The binder covers a broad, mixed surface of a YbjN domain-containing protein from Actinomycetes. Strands and helices both contribute hydrophobic side chains to it, and several charged loops lie alongside. The binder is a 65-residue helical miniprotein.

Target sequence: MSAVEVLRAYLVDNEIEHEEIGETSFSLTLPGEKKLQTPVRLDVGSHALGVHAFVCRNPDENHARVYRWLLERNLRMYAVSFAVDRTGDIYLEARLPLSAVEPDELDRILGSVLANADESFNAILELGFASSIRKEWEWRISRGESTRNLEAFRGWLEA

Starting binder sequence: MRLSKSSLRKRREFIEEKLEELEENEETLDLNSWLYYKIMGDRIRKMYGSKSREYKRYIKFIRRR

Here is the predicted structure of the unmutated complex.
Amino acid sequence: MSAVEVLRAYLVDNEIEHEEIGETSFSLTLPGEKKLQTPVRLDVGSHALGVHAFVCRNPDENHARVYRWLLERNLRMYAVSFAVDRTGDIYLEARLPLSAVEPDELDRILGSVLANADESFNAILELGFASSIRKEWEWRISRGESTRNLEAFRGWLEA
Amino acid sequence: MRLSKSSLRKRREFIEEKLEELEENEETLDLNSWLYYKIMGDRIRKMYGSKSREYKRYIKFIRRR
Repeated sequence: MSAVEVLRAYLVDNEIEHEEIGETSFSLTLPGEKKLQTPVRLDVGSHALGVHAFVCRNPDENHARVYRWLLERNLRMYAVSFAVDRTGDIYLEARLPLSAVEPDELDRILGSVLANADESFNAILELGFASSIRKEWEWRISRGESTRNLEAFRGWLEA
Repeated sequence: MRLSKSSLRKRREFIEEKLEELEENEETLDLNSWLYYKIMGDRIRKMYGSKSREYKRYIKFIRRR
């Protein structure tokens, strides 16, 4: 079986909605609980499967603290790494040798992408979008609107 | 750290319900949806295309205020 055929069968068997792009690439979206959707591009190359998951646009602020947090997190993640592209956008990246492309490893890598994108959501927001969160909190308070889903940040918002 | 069919399906259903809530009530903003759109920004158009449900939801989000 080609790696493309193995990947296609895996996505179909697990009912993962996807789009094929050209002959060797796939686009899909992983649903999270905090980070609602994570778009993923899968590129089958000549030697490896590339996995490219979009996490976050270039943060508004605190870039040094964001990048340190990402680098420290990289030590604990299975098979994926946070990366920052030339525009400052944040991705989760992986390369898997074609000989390792099989259903169990695809499960592990895509599960790792989903879990880590979802688990990093609040930390990236708190560090990289702190000013926007504080403005939204103050806006909602001033208008009597719900702050229910800002509860994760209440501690530092009211500190 | 593995995908699960039933878990993935439940997550999709949950996300669609939250996003539909935003579409049905323009005065109600789910803050997780606000936080999501803050992190994604205009990259949603590039990721999903200008005719997608995702982009249409994003446009409603930025026009709310």

All structures and changes in binding described here are computed from predicted interfaces, and none is measured. Each design makes replacements in the template, the best binder so far, and is compared with it.

## Tryptophan at position 40

M40W is strongly disfavored by the calculation. The binder's M40, in helix 2, rests against the target's strand residues P39 and F54, whereas the variant cannot be placed reliably. A rigid indole may be too bulky for a site that accommodates flexible methionine.

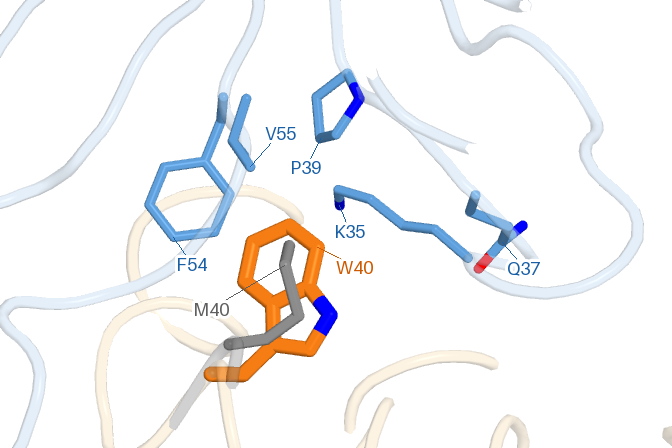
M40W beside target P39 and F54, with the old side chain gray, the new one orange and target residues blue. These views use one predicted model apiece and draw its polar contacts as dashes; the text follows the consensus of the predictions, so the two can differ.

## Two leucines of helix 2

With L31I/L35F, predicted affinity decreases sharply. Binder L31 contacts target R140, N149 and L150, while binder L35 lies among target F121, L125, I133 and F153. The variant has no dependable pose. Both replacements remain hydrophobic, which suggests that shape matters, though either could be responsible.

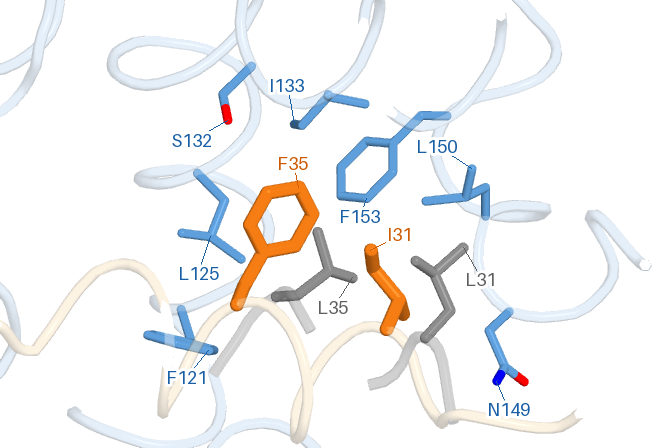
L31I/L35F with target F121, L125, I133, N149, L150 and F153.

## Lysine at position 11

R11K leaves the score essentially unchanged. This helix 1 residue keeps its contact with target P31 and adds one with E33, and binder K5 gains a salt bridge to target E15. Either long, basic side chain seems adequate, and the template retains arginine.

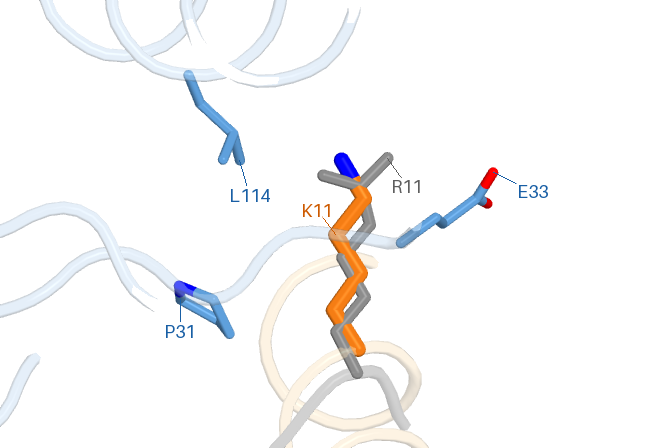
R11K near target P31, E33 and L114.

## Positions 36 and 39

Y36K/I39V is far inferior by the score. In helix 2 of the template, Y36 lies along target K35, L36 and Q37, and I39 meets target C56, F121, I124, L125 and F129. No reliable complex is predicted for the variant. Placing lysine near the target's own K35 may be costly, but the two effects are not separated.

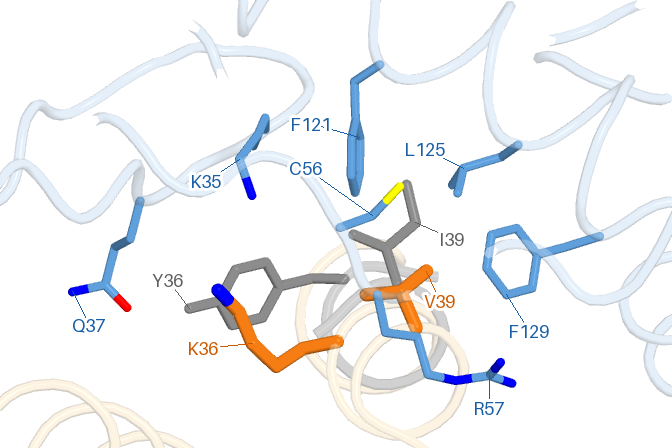
Y36K/I39V with target K35, Q37, C56, F121, L125 and F129.

## Aromatics in helices 1 and 2

Predicted affinity increases with L19F/W34Y, which becomes the template. Binder L19 only grazes target L36, whereas the larger F19 settles against both L36 and Q37. Binder Y34 keeps the tryptophan's contact with target E136 but gives up S132 and I133. Fuller coverage of the target loop could explain the gain, although neither replacement is tested alone.

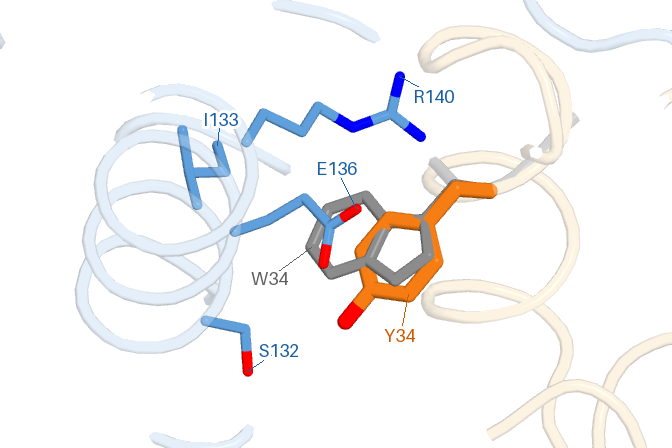
W34Y beside target S132, I133 and E136.

## Arginine at position 35

The calculation heavily disfavors L35R. The leucine's contacts with target F121, L125, I133 and F153 give way to an uncertain binding mode. These hydrophobic side chains offer nothing to compensate a buried charge, the likely source of the penalty.

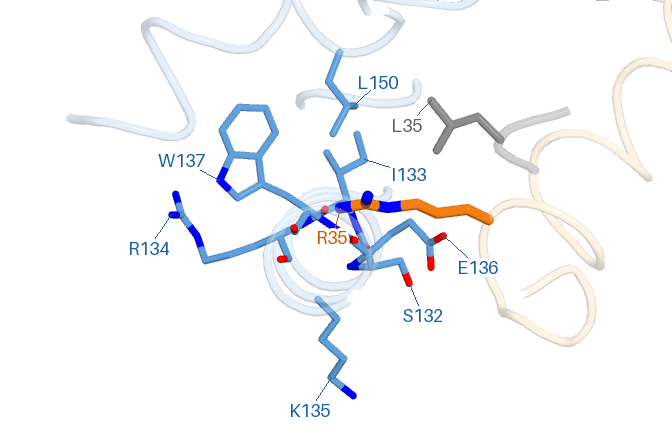
L35R, overlaid on the template's pose, near target S132, I133, E136 and L150.

## Positions 32 and 47

N32Q/M47L is neither superior nor inferior by the score, and is not adopted. In helix 2, Q32 preserves the asparagine's hydrogen bond to the backbone of target K34, adds one to that of E33 and touches L36. In helix 3, L47 meets target P39 and F54 just as methionine does. Each replacement appears to preserve its predecessor's role.

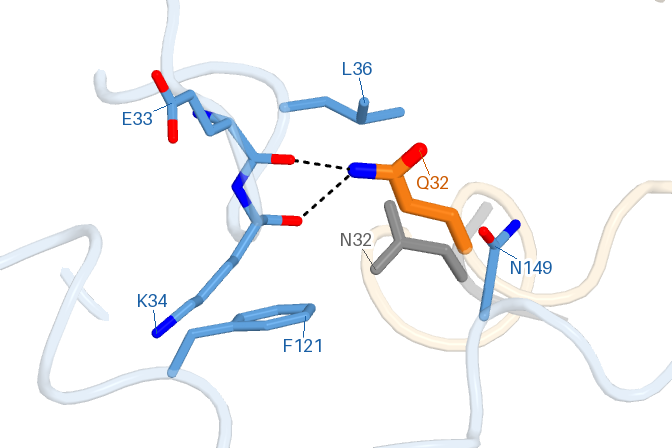
N32Q with target E33, K34 and L36.

## Positions 31 and 36

L31E/Y36A brings a large decrease in predicted affinity, and the variant's placement is unresolved. Glutamate puts a charge where leucine meets target L150, and alanine removes the ring lying along target K35, L36 and Q37. Either loss of nonpolar surface could account for the result.

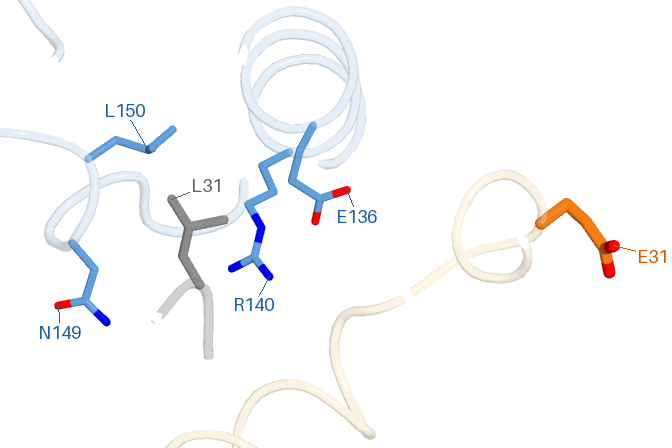
L31E, overlaid on the template's pose, with target E136, R140, N149 and L150.

## Alanine at position 39

I39A is favored by the calculation and is carried forward. Alanine loses target C56 and I124 but still touches F121, L125 and F129, and the backbone hydrogen bond to target R57 survives. Elsewhere, binder R11 gains a salt bridge to target D118, F14 reaches target E33 and T28 bonds to target R143, while L35 leaves target F121. The smaller side chain may let the binder seat itself better.

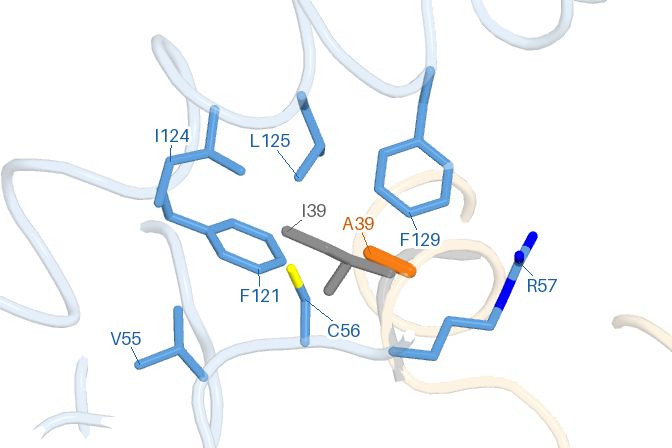
I39A among target C56, R57, F121, I124, L125 and F129.

## Positions 36 and 38

Y36F/K38L is inferior by the score. Of the tyrosine's target partners, K35, L36, Q37 and F121, phenylalanine retains only Q37. Binder L38 keeps the backbone hydrogen bond to target R57 and adds contact with F129, but the binder's links from R11 to target D118 and from T28 to target R143 disappear. The tyrosine hydroxyl may help position its ring, though this pair cannot establish that.

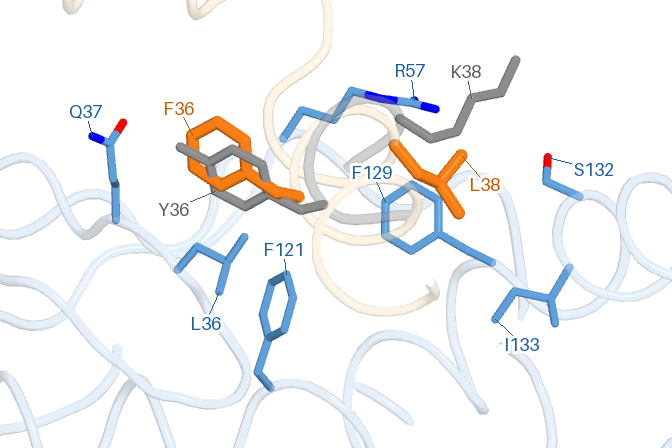
Y36F/K38L with target L36, Q37, R57, F121, F129 and S132.

## Positions 2 and 48

Predicted affinity decreases steeply for R2Y/Y48E. Near the binder's N-terminus, tyrosine touches target R108 but forfeits the arginine's salt bridges to D104 and D107. In helix 3, E48 makes no lasting contact, whereas Y48 hydrogen bonds to target T29 and rests on P39. Binder R43 also loses its salt bridge to target D89, so the penalty probably has several sources.

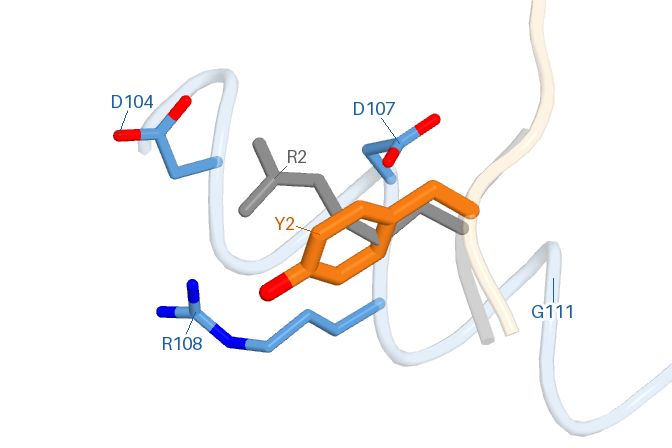
R2Y near target D104, D107 and R108.

## Histidine at position 8

By the score, L8H is much inferior. Binder L8, in helix 1, lies against target I16 and P31, and with histidine no trustworthy pose emerges. A polar ring is plausibly a poor match for this small hydrophobic patch.

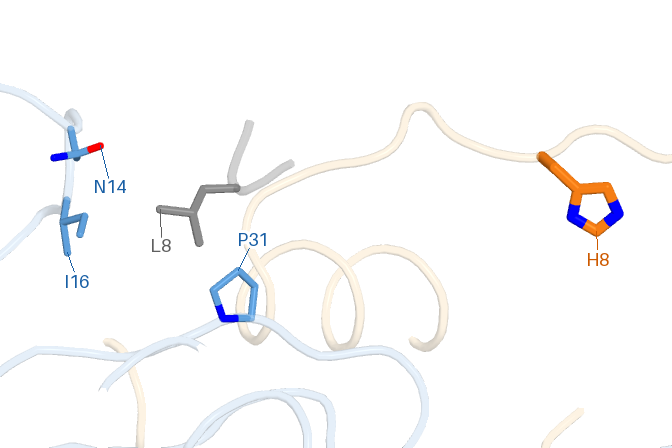
L8H, overlaid on the template's pose, with target N14, I16 and P31.

## Glutamate at position 28

T28E is superior by the score and joins the template. This loop residue gives up its hydrogen bond to target R143 and only brushes E145. Farther away, binder M1 gains contact with target L114 and L3 with target D107, while K5 loses a hydrogen bond to the backbone of target D13. The local contacts do not explain the improvement.

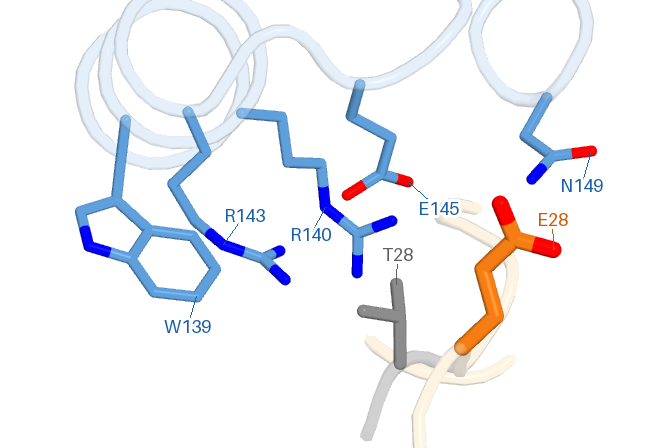
T28E near target R140, R143 and E145.

## Serine at position 32

N32S sharply decreases predicted affinity. The asparagine's hydrogen bond to the backbone of target K34 is lost, and serine only skims K35, V55, C56, F121 and L125. Binder M1 and R2 also shed contacts. Since glutamine preserves that bond, serine may simply be too short.

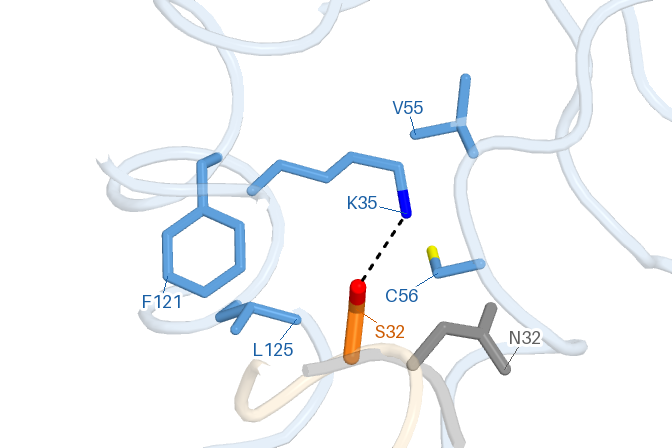
N32S, with the template binder overlaid on the new pose, near target K35, V55, C56, F121 and L125.

## Serine 32 with isoleucine 47

N32S/M47I is strongly disfavored by the calculation. Without a reliable pose, neither the bond from position 32 to target K34 nor the contacts of position 47 with target P39 and F54 can be traced. N32S alone carries a large penalty, so little can be inferred about isoleucine.

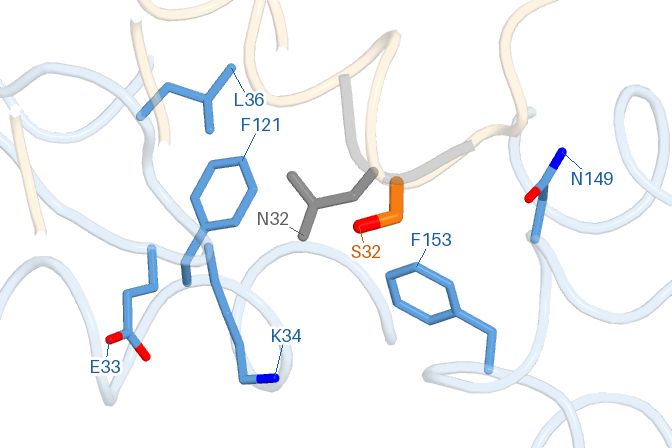
N32S, overlaid on the template's pose, with target E33, K34 and L36.

## Positions 14 and 40

F14Y/M40Q scores as far inferior to the template. Binder Y14, in helix 1, meets target E33 as phenylalanine does, while Q40 keeps target F54 but loses P39. Together with M40W, this suggests that position 40 needs a slender, nonpolar side chain, although F14Y may contribute.

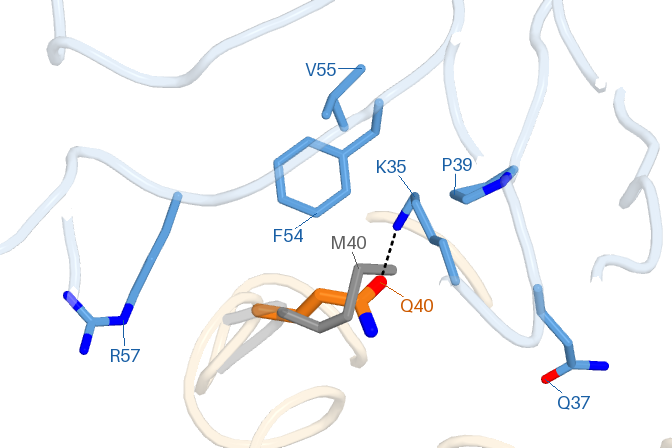
M40Q with target Q37, P39 and F54.

## Positions 38 and 46

For K38L/K46R, the decrease in predicted affinity is large. The binder adopts a different pose, in which L38 touches target E136 and lacks the backbone hydrogen bond to R57. Position 46, in helix 3, makes no persistent contact with either side chain. Lysine 38 sits near the like charge of target R57, yet neither design that removes it benefits.

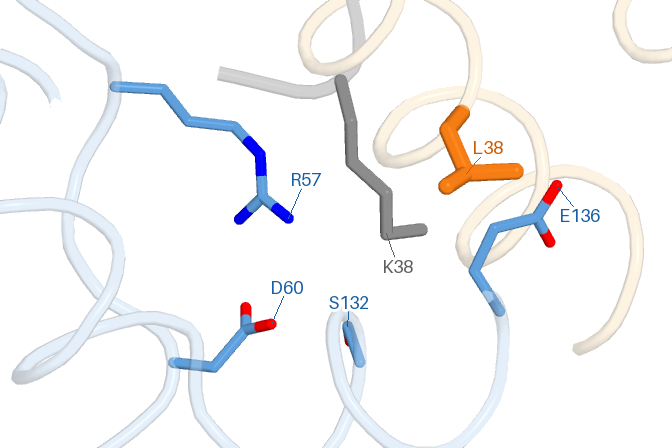
K38L near target R57, S132 and E136.

## Isoleucine at position 29

The calculation strongly disfavors L29I. This loop residue keeps its backbone hydrogen bond to target R140, so its own contacts offer no explanation. Elsewhere, binder K5 trades its salt bridge to target E15 for a hydrogen bond to the backbone of D13, and R43 gains a bond to target Y91. Branching next to the backbone might alter the loop's conformation.

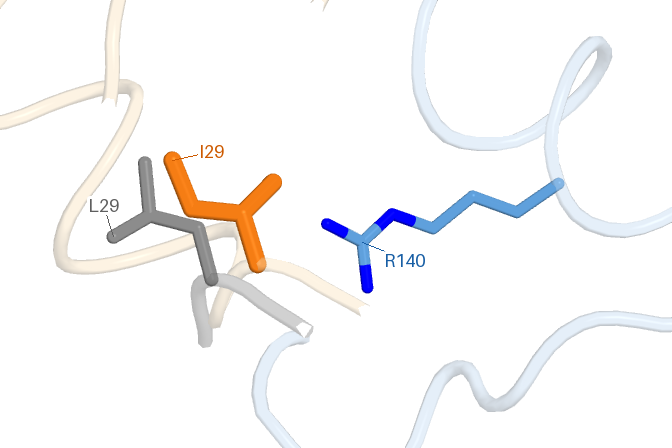
L29I beside target R140.

## Serine at position 64

R64S is far inferior by the score. Binder R64, in helix 4, has no stable target partner, yet the variant cannot be positioned with confidence. Contacts do not account for this, and an effect on the binder's own fold is only a possibility.

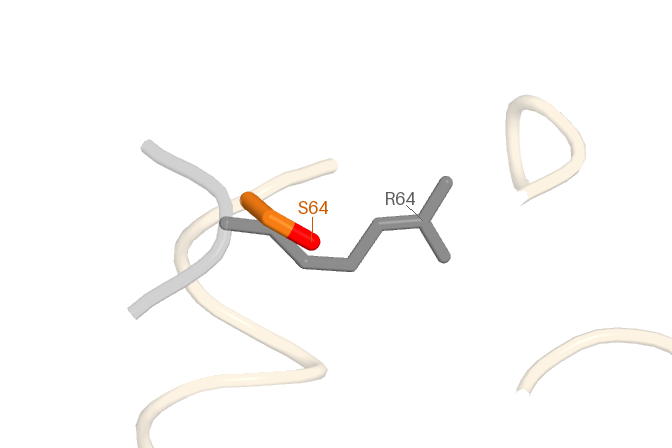
R64S, overlaid on the template's pose, with no target residue close enough to be drawn.

## The resulting interface

The best design overall carries L19F/T28E/W34Y/I39A. It is far superior to the starting binder by the score, and its interface is predicted with confidence.

Final binder sequence: MRLSKSSLRKRREFIEEKFEELEENEEELDLNSYLYYKAMGDRIRKMYGSKSREYKRYIKFIRRR

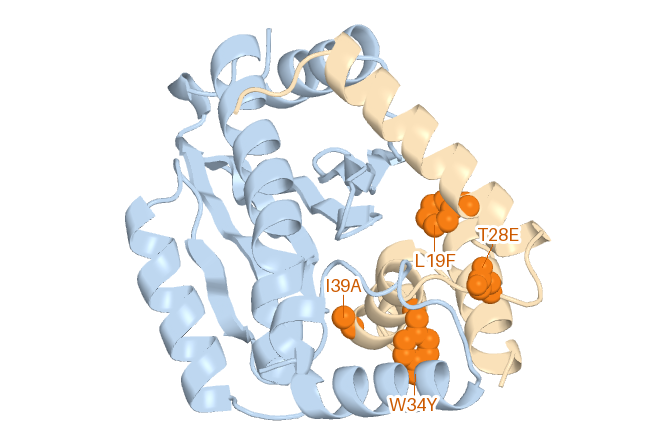
The whole final complex, with the target pale blue, the binder pale orange and side chains that differ from the start as orange spheres.

The predictions favor a closely fitted hydrophobic center on helix 2. They support leucine at binder position 35 against target L125, I133 and F153, a small alanine at 39 beside target F121 and F129, and methionine at 40 over target P39 and F54. Leucine 31 and tyrosine 36 also appear worth retaining, though they are tested only in pairs. Position 32 seems to need an amide long enough to reach the backbone of target K34.

Around this center, the calculation favors leucine at 8 against target I16 and P31, leucine at 29, glutamate at 28, and F19 together with Y34. The preferred design also keeps Y48 near target T29, and pairs binder R2, K5, R11 and R43 with target D104, E15, D118 and D89, respectively. The predictions argue against charged, polar or oversized side chains in the hydrophobic sites, against serine at 32, and against assuming that a residue without target contacts, such as R64, is free to change.